# Nanobody substitutions against a Paracoccus enoyl-CoA hydratase

The target is a Paracoccus protein annotated as an enoyl-CoA hydratase, and the sequence used may be just one domain of it. The binding site is mostly loops, with some helix and strand, and mixes nonpolar and charged side chains.

Target sequence: MNRTRAGLMIAVLILAACRFPTDPDHTAQSVEGGTLKVGALTPLETTDRTAVERIAAAFDADLRIIENDPHRLFAMLEEGSVQIVAGNIPEDTPFKSSVALTDPIGDLRLSGETKQRVLAVKQGENAFLIRVNRALARSAHE

Starting nanobody (VHH): QVQLQESGGGLVQAGGSLRLSCAASGSIRSTDVMGWYRQAPGKQREFVAISWVERTFYAGSVKGRFTISRDNAKNTVYLQMNSLEPEDTAVYYCNVLTTSGNYWGQGTQVTVSA

Backbone model:
């Protein structure tokens, strides 16, 4: 009894010392079982569409795609009106200082160069980003 | 850093055309954003056109009349403005967004008379 309680208290203290990510907008919770709104910079090519479809499935969410220009979409991302911006985004985008980028989802050919293709999420939504990357990683390995 | 030099503004009659140019110092990559914005008196600055990742984006009010293009070898972005209307009267600003910063030109006046 006492050894079991001491072991449980140590395990509880270890778990309590772990910092759970806290997203300011709680994006993961709001998307779970609801709607994943994706801002599309262009009609989504297969690689981008497949990626956002897998993310929506991982959250058990309906996918809604909203097409607009970059200014509107990145403003909507910052406001939380969309949770992901997609559509031929290179990993070395200048927007990386104002958004968080996912792990690469495939290749992107620009002017004969090959870049890594990514998605954008709101900065600070780290728990959401972790789950997004996990959904993307399963497609990359399977 | 990036320094921007606009040219090509002026006075033109409605239905006329102008071509704006903006030369940037340093090397500009295709993944960098080059564009044009405008500000009319008493209004907020508004998006006109962007060139990014070999694609072009236009505000609805100028689509079909304005054409953005860029020459990466010259680090220059252009705005061809056709079928100009008095409502196009504004100061036009060049903008370049790179991984090192967000840069603006001094602006060039475009005035379209009825």
């Amino acid at each position: 009894m006492n050894r079991t309680r001491a072991g449980l208290m140590i395990a509880v203290l270890i778990l309590a010392a772990c910092r759970f990510p806290t997203d300011p907008d709680h994006t993961a919770q709001s998307v779970e079982g609801g709607t994943l709104k994706v801002g599309a910079l262009t009609p989504l090519e297969t690689t981008d569409r497949t990626a956002v479809e897998r993310i929506a499935a991982a959250f058990d969410a309906d996918l809604r795609i909203i097409e607009n220009d970059p200014h509107r979409l990145f403003a909507m991302l910052e406001e939380g009106s969309v949770q992901i911006v997609a559509g031929n985004i290179p990993e070395d985008t200048p927007f990386k200082s104002s958004v968080a980028l996912t792990d690469p989802i495939g290749d992107l050919r620009l002017s004969g160069e090959t870049k890594q293709r990514v998605l954008a999420v709101k900065q600070g939504e780290n728990a959401f980003l972790i789950r997004v990357n996990r959904a993307l990683a399963r497609s990359a390995h399977e | 850093q990036v320094q921007l030099q606009e040219s090509g503004g002026g006075l033109v009659q409605a239905g006329g055309s102008l071509r704006l140019s903006c030369a940037a110092s340093g090397s500009i990559r295709s993944t960098d954003v080059m564009g044009w914005y405008r500000q009319a008196p008493g209004k907020q600055r508004e998006f006109v056109a962007i060139s990014w990742v070999e694609r072009t984006f236009y505000a609805g009010s100028v689509k079909g009349r304005f054409t953005i293009s860029r020459d990466n070898a010259k680090n220059t972005v252009y705005l061809q403005m056709n079928s100009l209307e008095p409502e196009d009267t504004a100061v036009y600003y060049c903008n370049v967004l790179t991984t090192s910063g967000n840069y603006w030109g001094q602006g060039t006046q475009v005035t379209v008379s009825a």

Numbering runs sequentially along each chain rather than following an antibody scheme. All structures and binding outcomes here are computed estimates, and none has been measured.

At the start, the binder's CDR1 forms a salt bridge from Arg29 to target Asp92. CDR2 reaches target Leu41, Pro70, Pro90, Leu110 and Ser111, CDR3 meets Pro94 and Phe95, and the framework touches Asp69 and His71. Each mutant is built from, and compared with, the best design so far, called the incumbent.

## F57L

F57L, in CDR2, is predicted to boost binding and becomes the incumbent. The binder's Phe57 rests against target Pro70, whereas Leu57 only grazes Leu41, Asn68 and Asp69. Binder Tyr37 moves its hydrogen bond from target His71 to Asp69, and binder Trp52 trades Pro70 for Asn88. Since leucine itself touches so little, the benefit may come from this resettling.

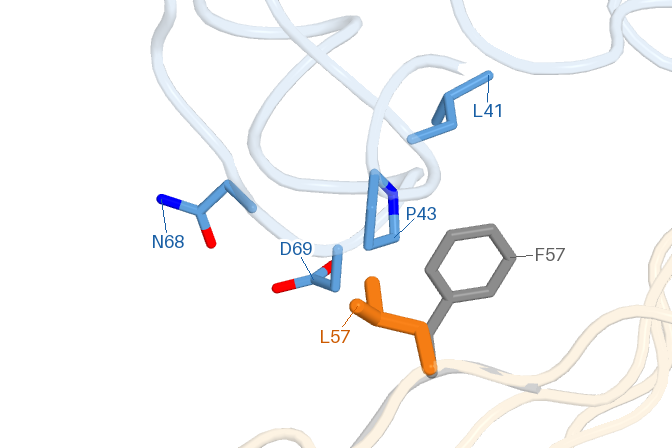
F57L near target Leu41, Asn68 and Asp69, with the old binder laid onto the new pose (old side chain gray, new one orange, target residues blue). In every panel, a dashed line is a polar contact in that particular model; the text follows the consensus of the predictions, so the two can differ.

## E54Y

With E54Y, in CDR2, predicted affinity is far lower, and the mutant is dropped. Binder Glu54 lies against target Leu110 and hydrogen-bonds to both the backbone and side chain of Ser111. The mutant cannot be placed reliably, but a bulky phenol is unlikely to reproduce the carboxylate's bonds.

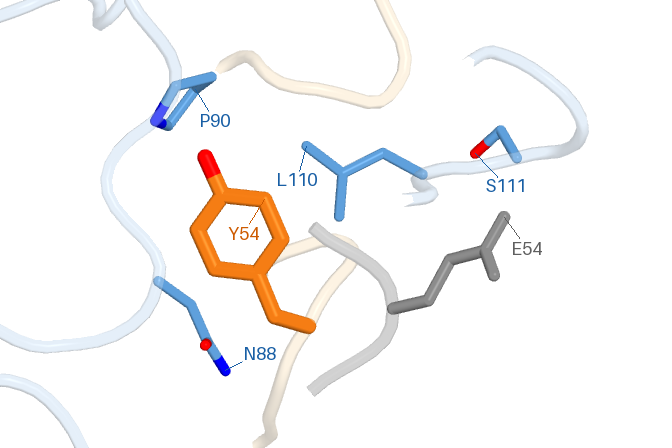
E54Y with target Asn88, Pro90, Leu110 and Ser111.

## D32I

D32I, in CDR1, ranks far lower and is discarded. Binder Asp32 only brushes target Pro94, and the mutant yields no trustworthy complex. The contacts do not explain the drop, though aspartate might help shape the loop.

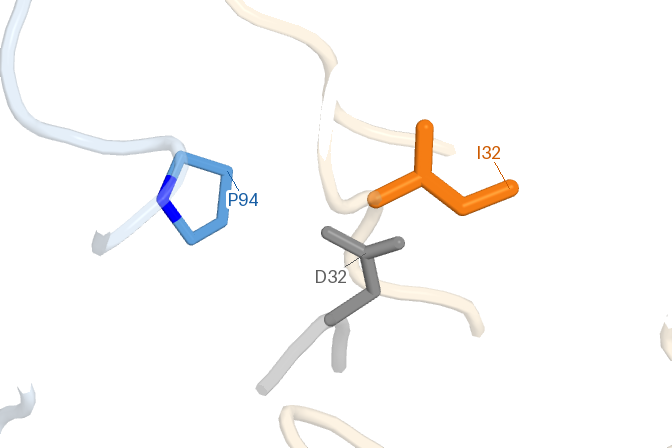
D32I beside target Pro94.

## L57G

L57G comes out far behind in the prediction, so leucine stays. The mutant's position on the target is uncertain. Binder Leu57 has only marginal contact with target Leu41, Asn68 and Asp69, so glycine's flexibility may matter more than the lost packing, perhaps by loosening CDR2.

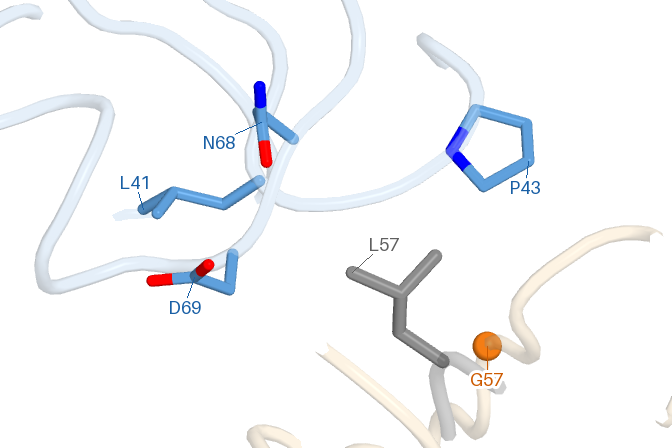
L57G near target Leu41, Asn68 and Asp69.

## I50V and T99I

Pairing I50V in CDR2 with T99I in CDR3 leaves predicted binding about level, and neither is kept. Binder Val50 meets target Pro70 as isoleucine does, while Ile99, like threonine, skims Asp92, Thr93 and Pro94. Binder Trp104 loses touch with target His71. The extra hydrophobic bulk at 99 seems to find nothing to fill.

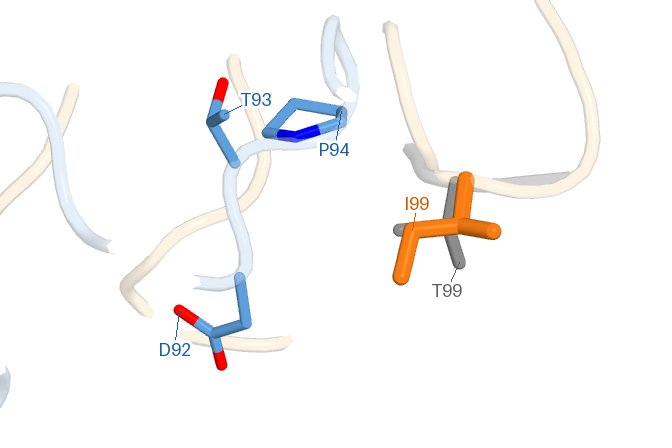
T99I beside target Asp92, Thr93 and Pro94.

## T31S and L97F

T31S in CDR1 and L97F in CDR3 together rank lower, and the incumbent stands. Binder Thr31 nestles against target Pro90, Asp92 and Lys115; serine, lacking its methyl group, instead hydrogen-bonds to Asp92 and Lys115. Binder Phe97 adds target His71 to leucine's partners, Pro94 and Phe95, while binder Tyr37 and Phe47 lose Asp69. The new hydrogen bonds may not repay the lost packing, but this pair alone cannot separate the substitutions.

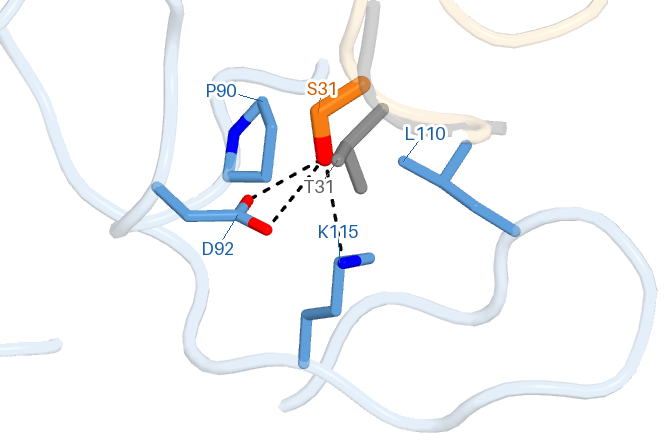
T31S with target Pro90, Asp92, Leu110 and Lys115.

## L57V

Predicted affinity is higher with L57V, which takes over as the incumbent. Where binder Leu57 only skirts the surface, valine sits against target Thr42. A short, beta-branched side chain probably fits this spot better and may also steady the backbone.

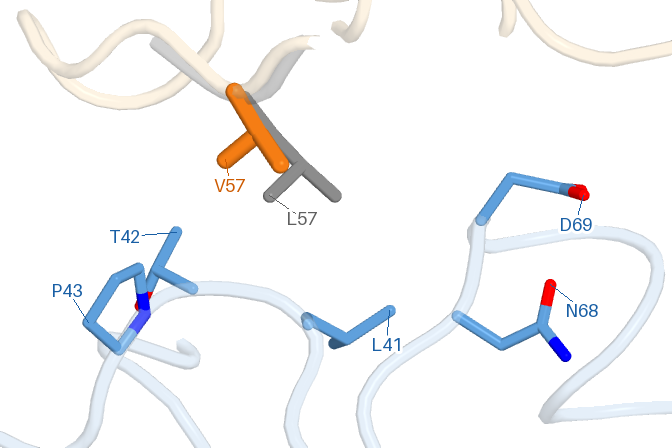
L57V among target Leu41, Thr42, Pro43 and Asp69.

## L97F

L97F on its own ranks about even and is not retained. Leucine and phenylalanine at binder position 97 both contact target His71 and Phe95, so the ring adds no partner. This suggests that T31S caused the earlier pair's decline, although position 57 has changed since then.

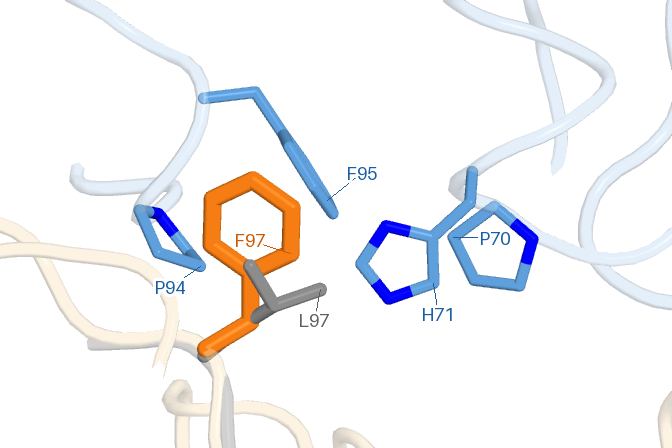
L97F with target Pro70, His71, Pro94 and Phe95.

## V33L and L97H

V33L in CDR1 plus L97H comes out ahead in the prediction, and both are carried forward. Binder Val33 touches target Phe95, and the longer leucine also reaches Pro70. Binder His97 keeps Phe95 and exchanges His71 for Pro94, while binder Thr31 loses target Lys115. Better coverage of this nonpolar patch is a plausible cause, but neither substitution can be credited alone.

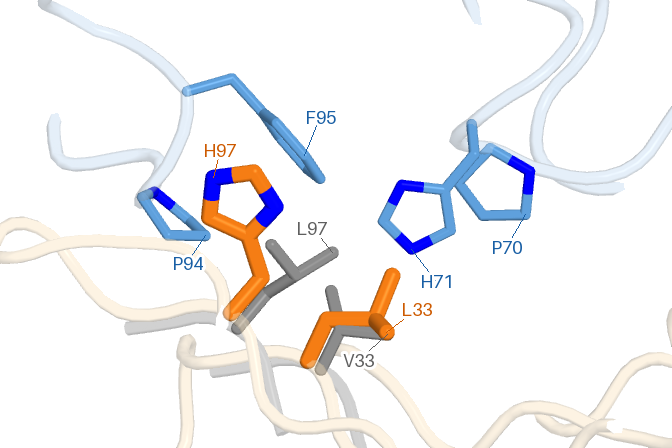
V33L and L97H with target Pro70, His71, Pro94 and Phe95.

## R29V and W52S

Combining R29V in CDR1 with W52S in CDR2 is predicted to diminish binding sharply, and the pair is rejected. No dependable binding mode emerges. Valine cannot make binder Arg29's salt bridge and backbone hydrogen bond with target Asp92, and serine cannot cover Leu41, Asn88, Ile89 and Pro90 as binder Trp52 does. Either loss, or both, could be responsible.

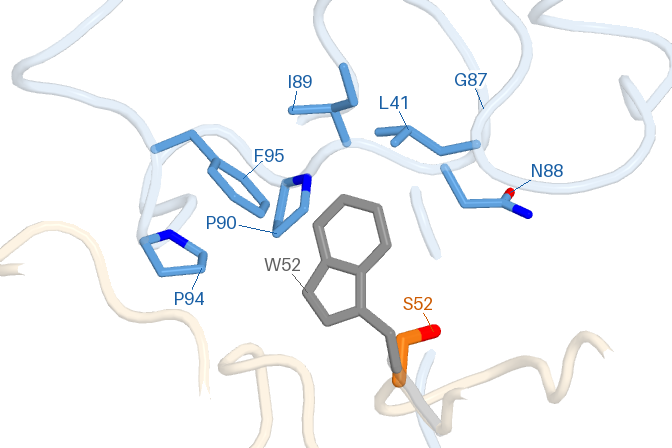
W52S near target Leu41, Asn88, Ile89 and Pro90, with the mutant laid onto the earlier design's pose.

## V57A

V57A ranks lower, so valine remains. Binder Ala57 scarcely reaches target Leu41 and Thr42, giving up valine's packing against Thr42, and binder Trp52 loses target Asn88. Taken together, the mutants at 57 suggest a preferred size: phenylalanine and leucine seem too large, alanine and glycine too small.

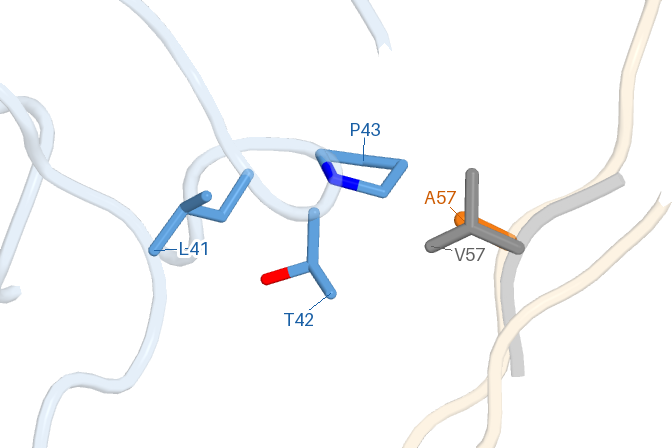
V57A near target Leu41, Thr42 and Pro43.

## E54R

E54R falls far behind in the prediction and is set aside. Binder Arg54 still touches target Leu110 and gains a salt bridge to Glu45 and a hydrogen bond to the Arg109 backbone. However, it gives up glutamate's bonds to Ser111 and brings positive charge close to target Arg117. Binder Leu33 also loses target Phe95. As tyrosine fares badly here too, the Ser111 bonds are probably the important loss.

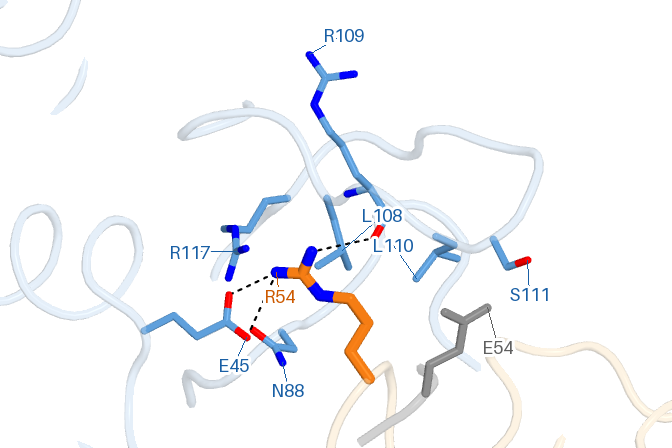
E54R with target Glu45, Arg109, Leu110, Ser111 and Arg117.

## L33F and N95S

L33F with N95S in CDR3 makes little difference to predicted affinity, and the incumbent holds. Binder Phe33 adds target Pro94 to leucine's contacts with Pro70 and Phe95. Binder Ser95 keeps asparagine's hydrogen bond to target His71 but no longer lies snugly against it. Binder Trp52 shifts from target Ile89 and Pro90 toward Thr42 and the Asn88 backbone. A gain and a loss may cancel, or both substitutions may be neutral.

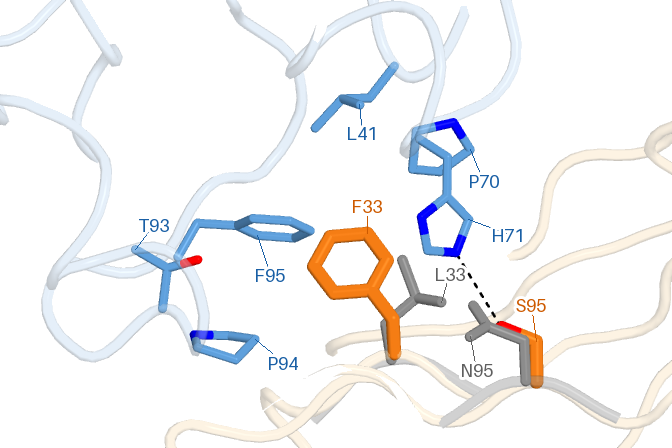
L33F and N95S with target Pro70, His71, Pro94 and Phe95.

## L33Y

L33Y is predicted to boost binding and replaces the incumbent. Binder Tyr33 spans target Pro70, Pro94 and Phe95, extending leucine's reach, and aromatic rings generally stack well on prolines. Binder Trp52 shifts as in the preceding mutant, and binder Thr31 regains target Lys115. Phenylalanine meets the same residues, so tyrosine's advantage could reflect its hydroxyl or the retention of binder Asn95; the contacts do not settle which.

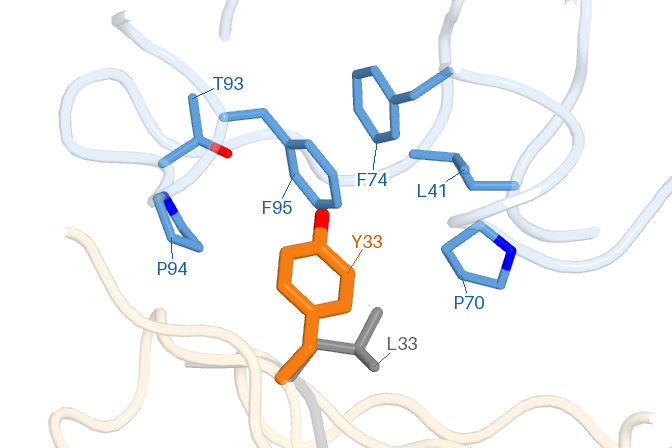
L33Y with target Pro70, Phe74, Pro94 and Phe95.

## R55E and H97V

Predicted affinity is lower for R55E in CDR2 combined with H97V, and neither is adopted. Binder Arg55 forms a salt bridge with target Glu45 and a hydrogen bond to the Arg109 backbone, despite sitting near Arg117. Glutamate loses both and faces Glu45 with a like charge, although it touches Thr42 and hydrogen-bonds to Asn88. Binder Val97 keeps target Pro94 and Phe95 but loses histidine's contact with His71. Charge repulsion and reduced packing could each contribute.

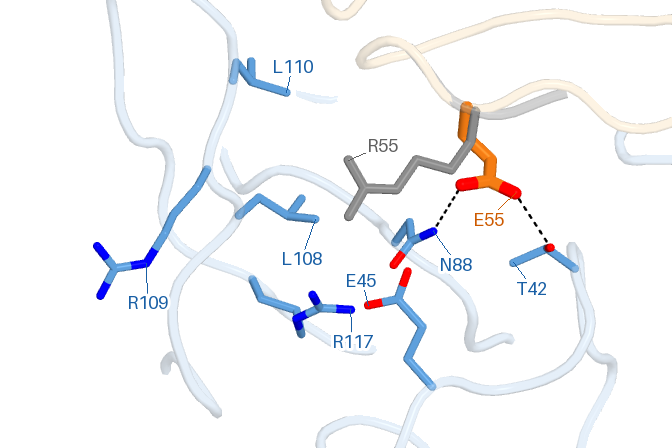
R55E with target Thr42, Glu45, Asn88, Arg109 and Arg117.

## Y33E and T98L

Y33E together with T98L in CDR3 ranks far lower and is abandoned. The modelled complex is too uncertain to read. Glutamate would put a charge where binder Tyr33 covers nonpolar target Pro70, Pro94 and Phe95, which is likely to be costly. Binder Thr98 only brushes Pro94, but an effect of leucine there cannot be excluded.

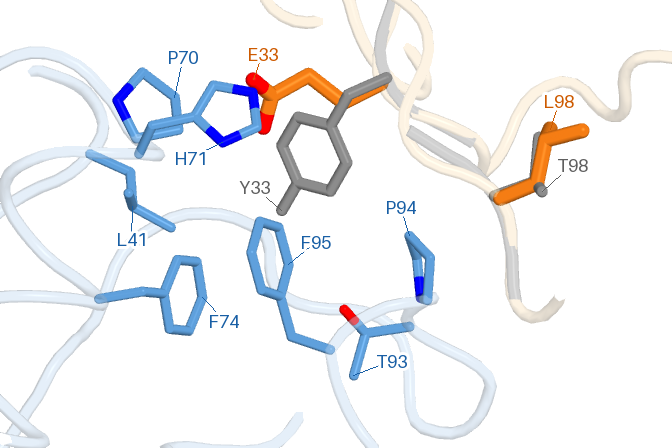
Y33E and T98L near target Pro70, Pro94 and Phe95, with the mutant laid onto the earlier design's pose.

## The best design

The L33Y mutant is the best overall. It differs from the start by V33Y, F57V and L97H, ranks far higher in predicted binding, and has a confidently modelled interface.

Final sequence: QVQLQESGGGLVQAGGSLRLSCAASGSIRSTDYMGWYRQAPGKQREFVAISWVERTVYAGSVKGRFTISRDNAKNTVYLQMNSLEPEDTAVYYCNVHTTSGNYWGQGTQVTVSA

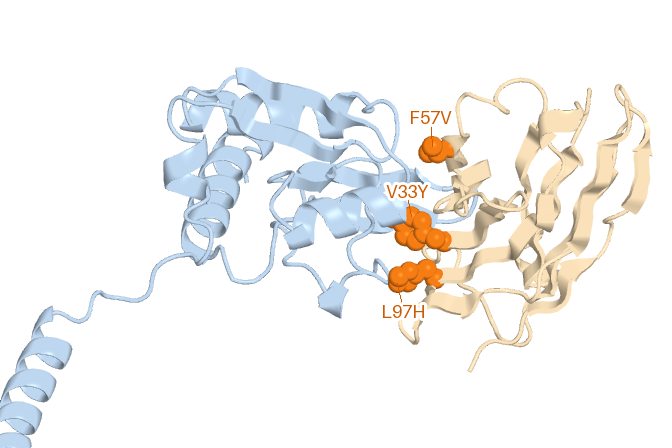
The whole final complex, with the target pale blue, the binder pale orange and side chains that differ from the start as orange spheres.

## What this target wants from a binder

The predictions favor covering target Pro70, Pro94 and Phe95 with tyrosine at binder position 33. Histidine at 97 helps cover this patch and reaches His71, though its own contribution is never isolated. At 57 they favor valine, compact and branched, against target Thr42. At 54 they favor glutamate, hydrogen-bonded to target Ser111, over tyrosine or arginine, even when arginine makes a new salt bridge.

Other support comes only from paired substitutions and is less certain. It points to keeping binder Arg29 opposite target Asp92, Arg55 opposite Glu45, Thr31 against Pro90, and the broad ring of Trp52 over Leu41 and Asn88.

The predictions argue against glycine or alanine at 57 and, more tentatively, negative charge at 33 or 55. They also disfavor isoleucine in place of binder Asp32, a reminder that a residue with little contact is not necessarily free to change.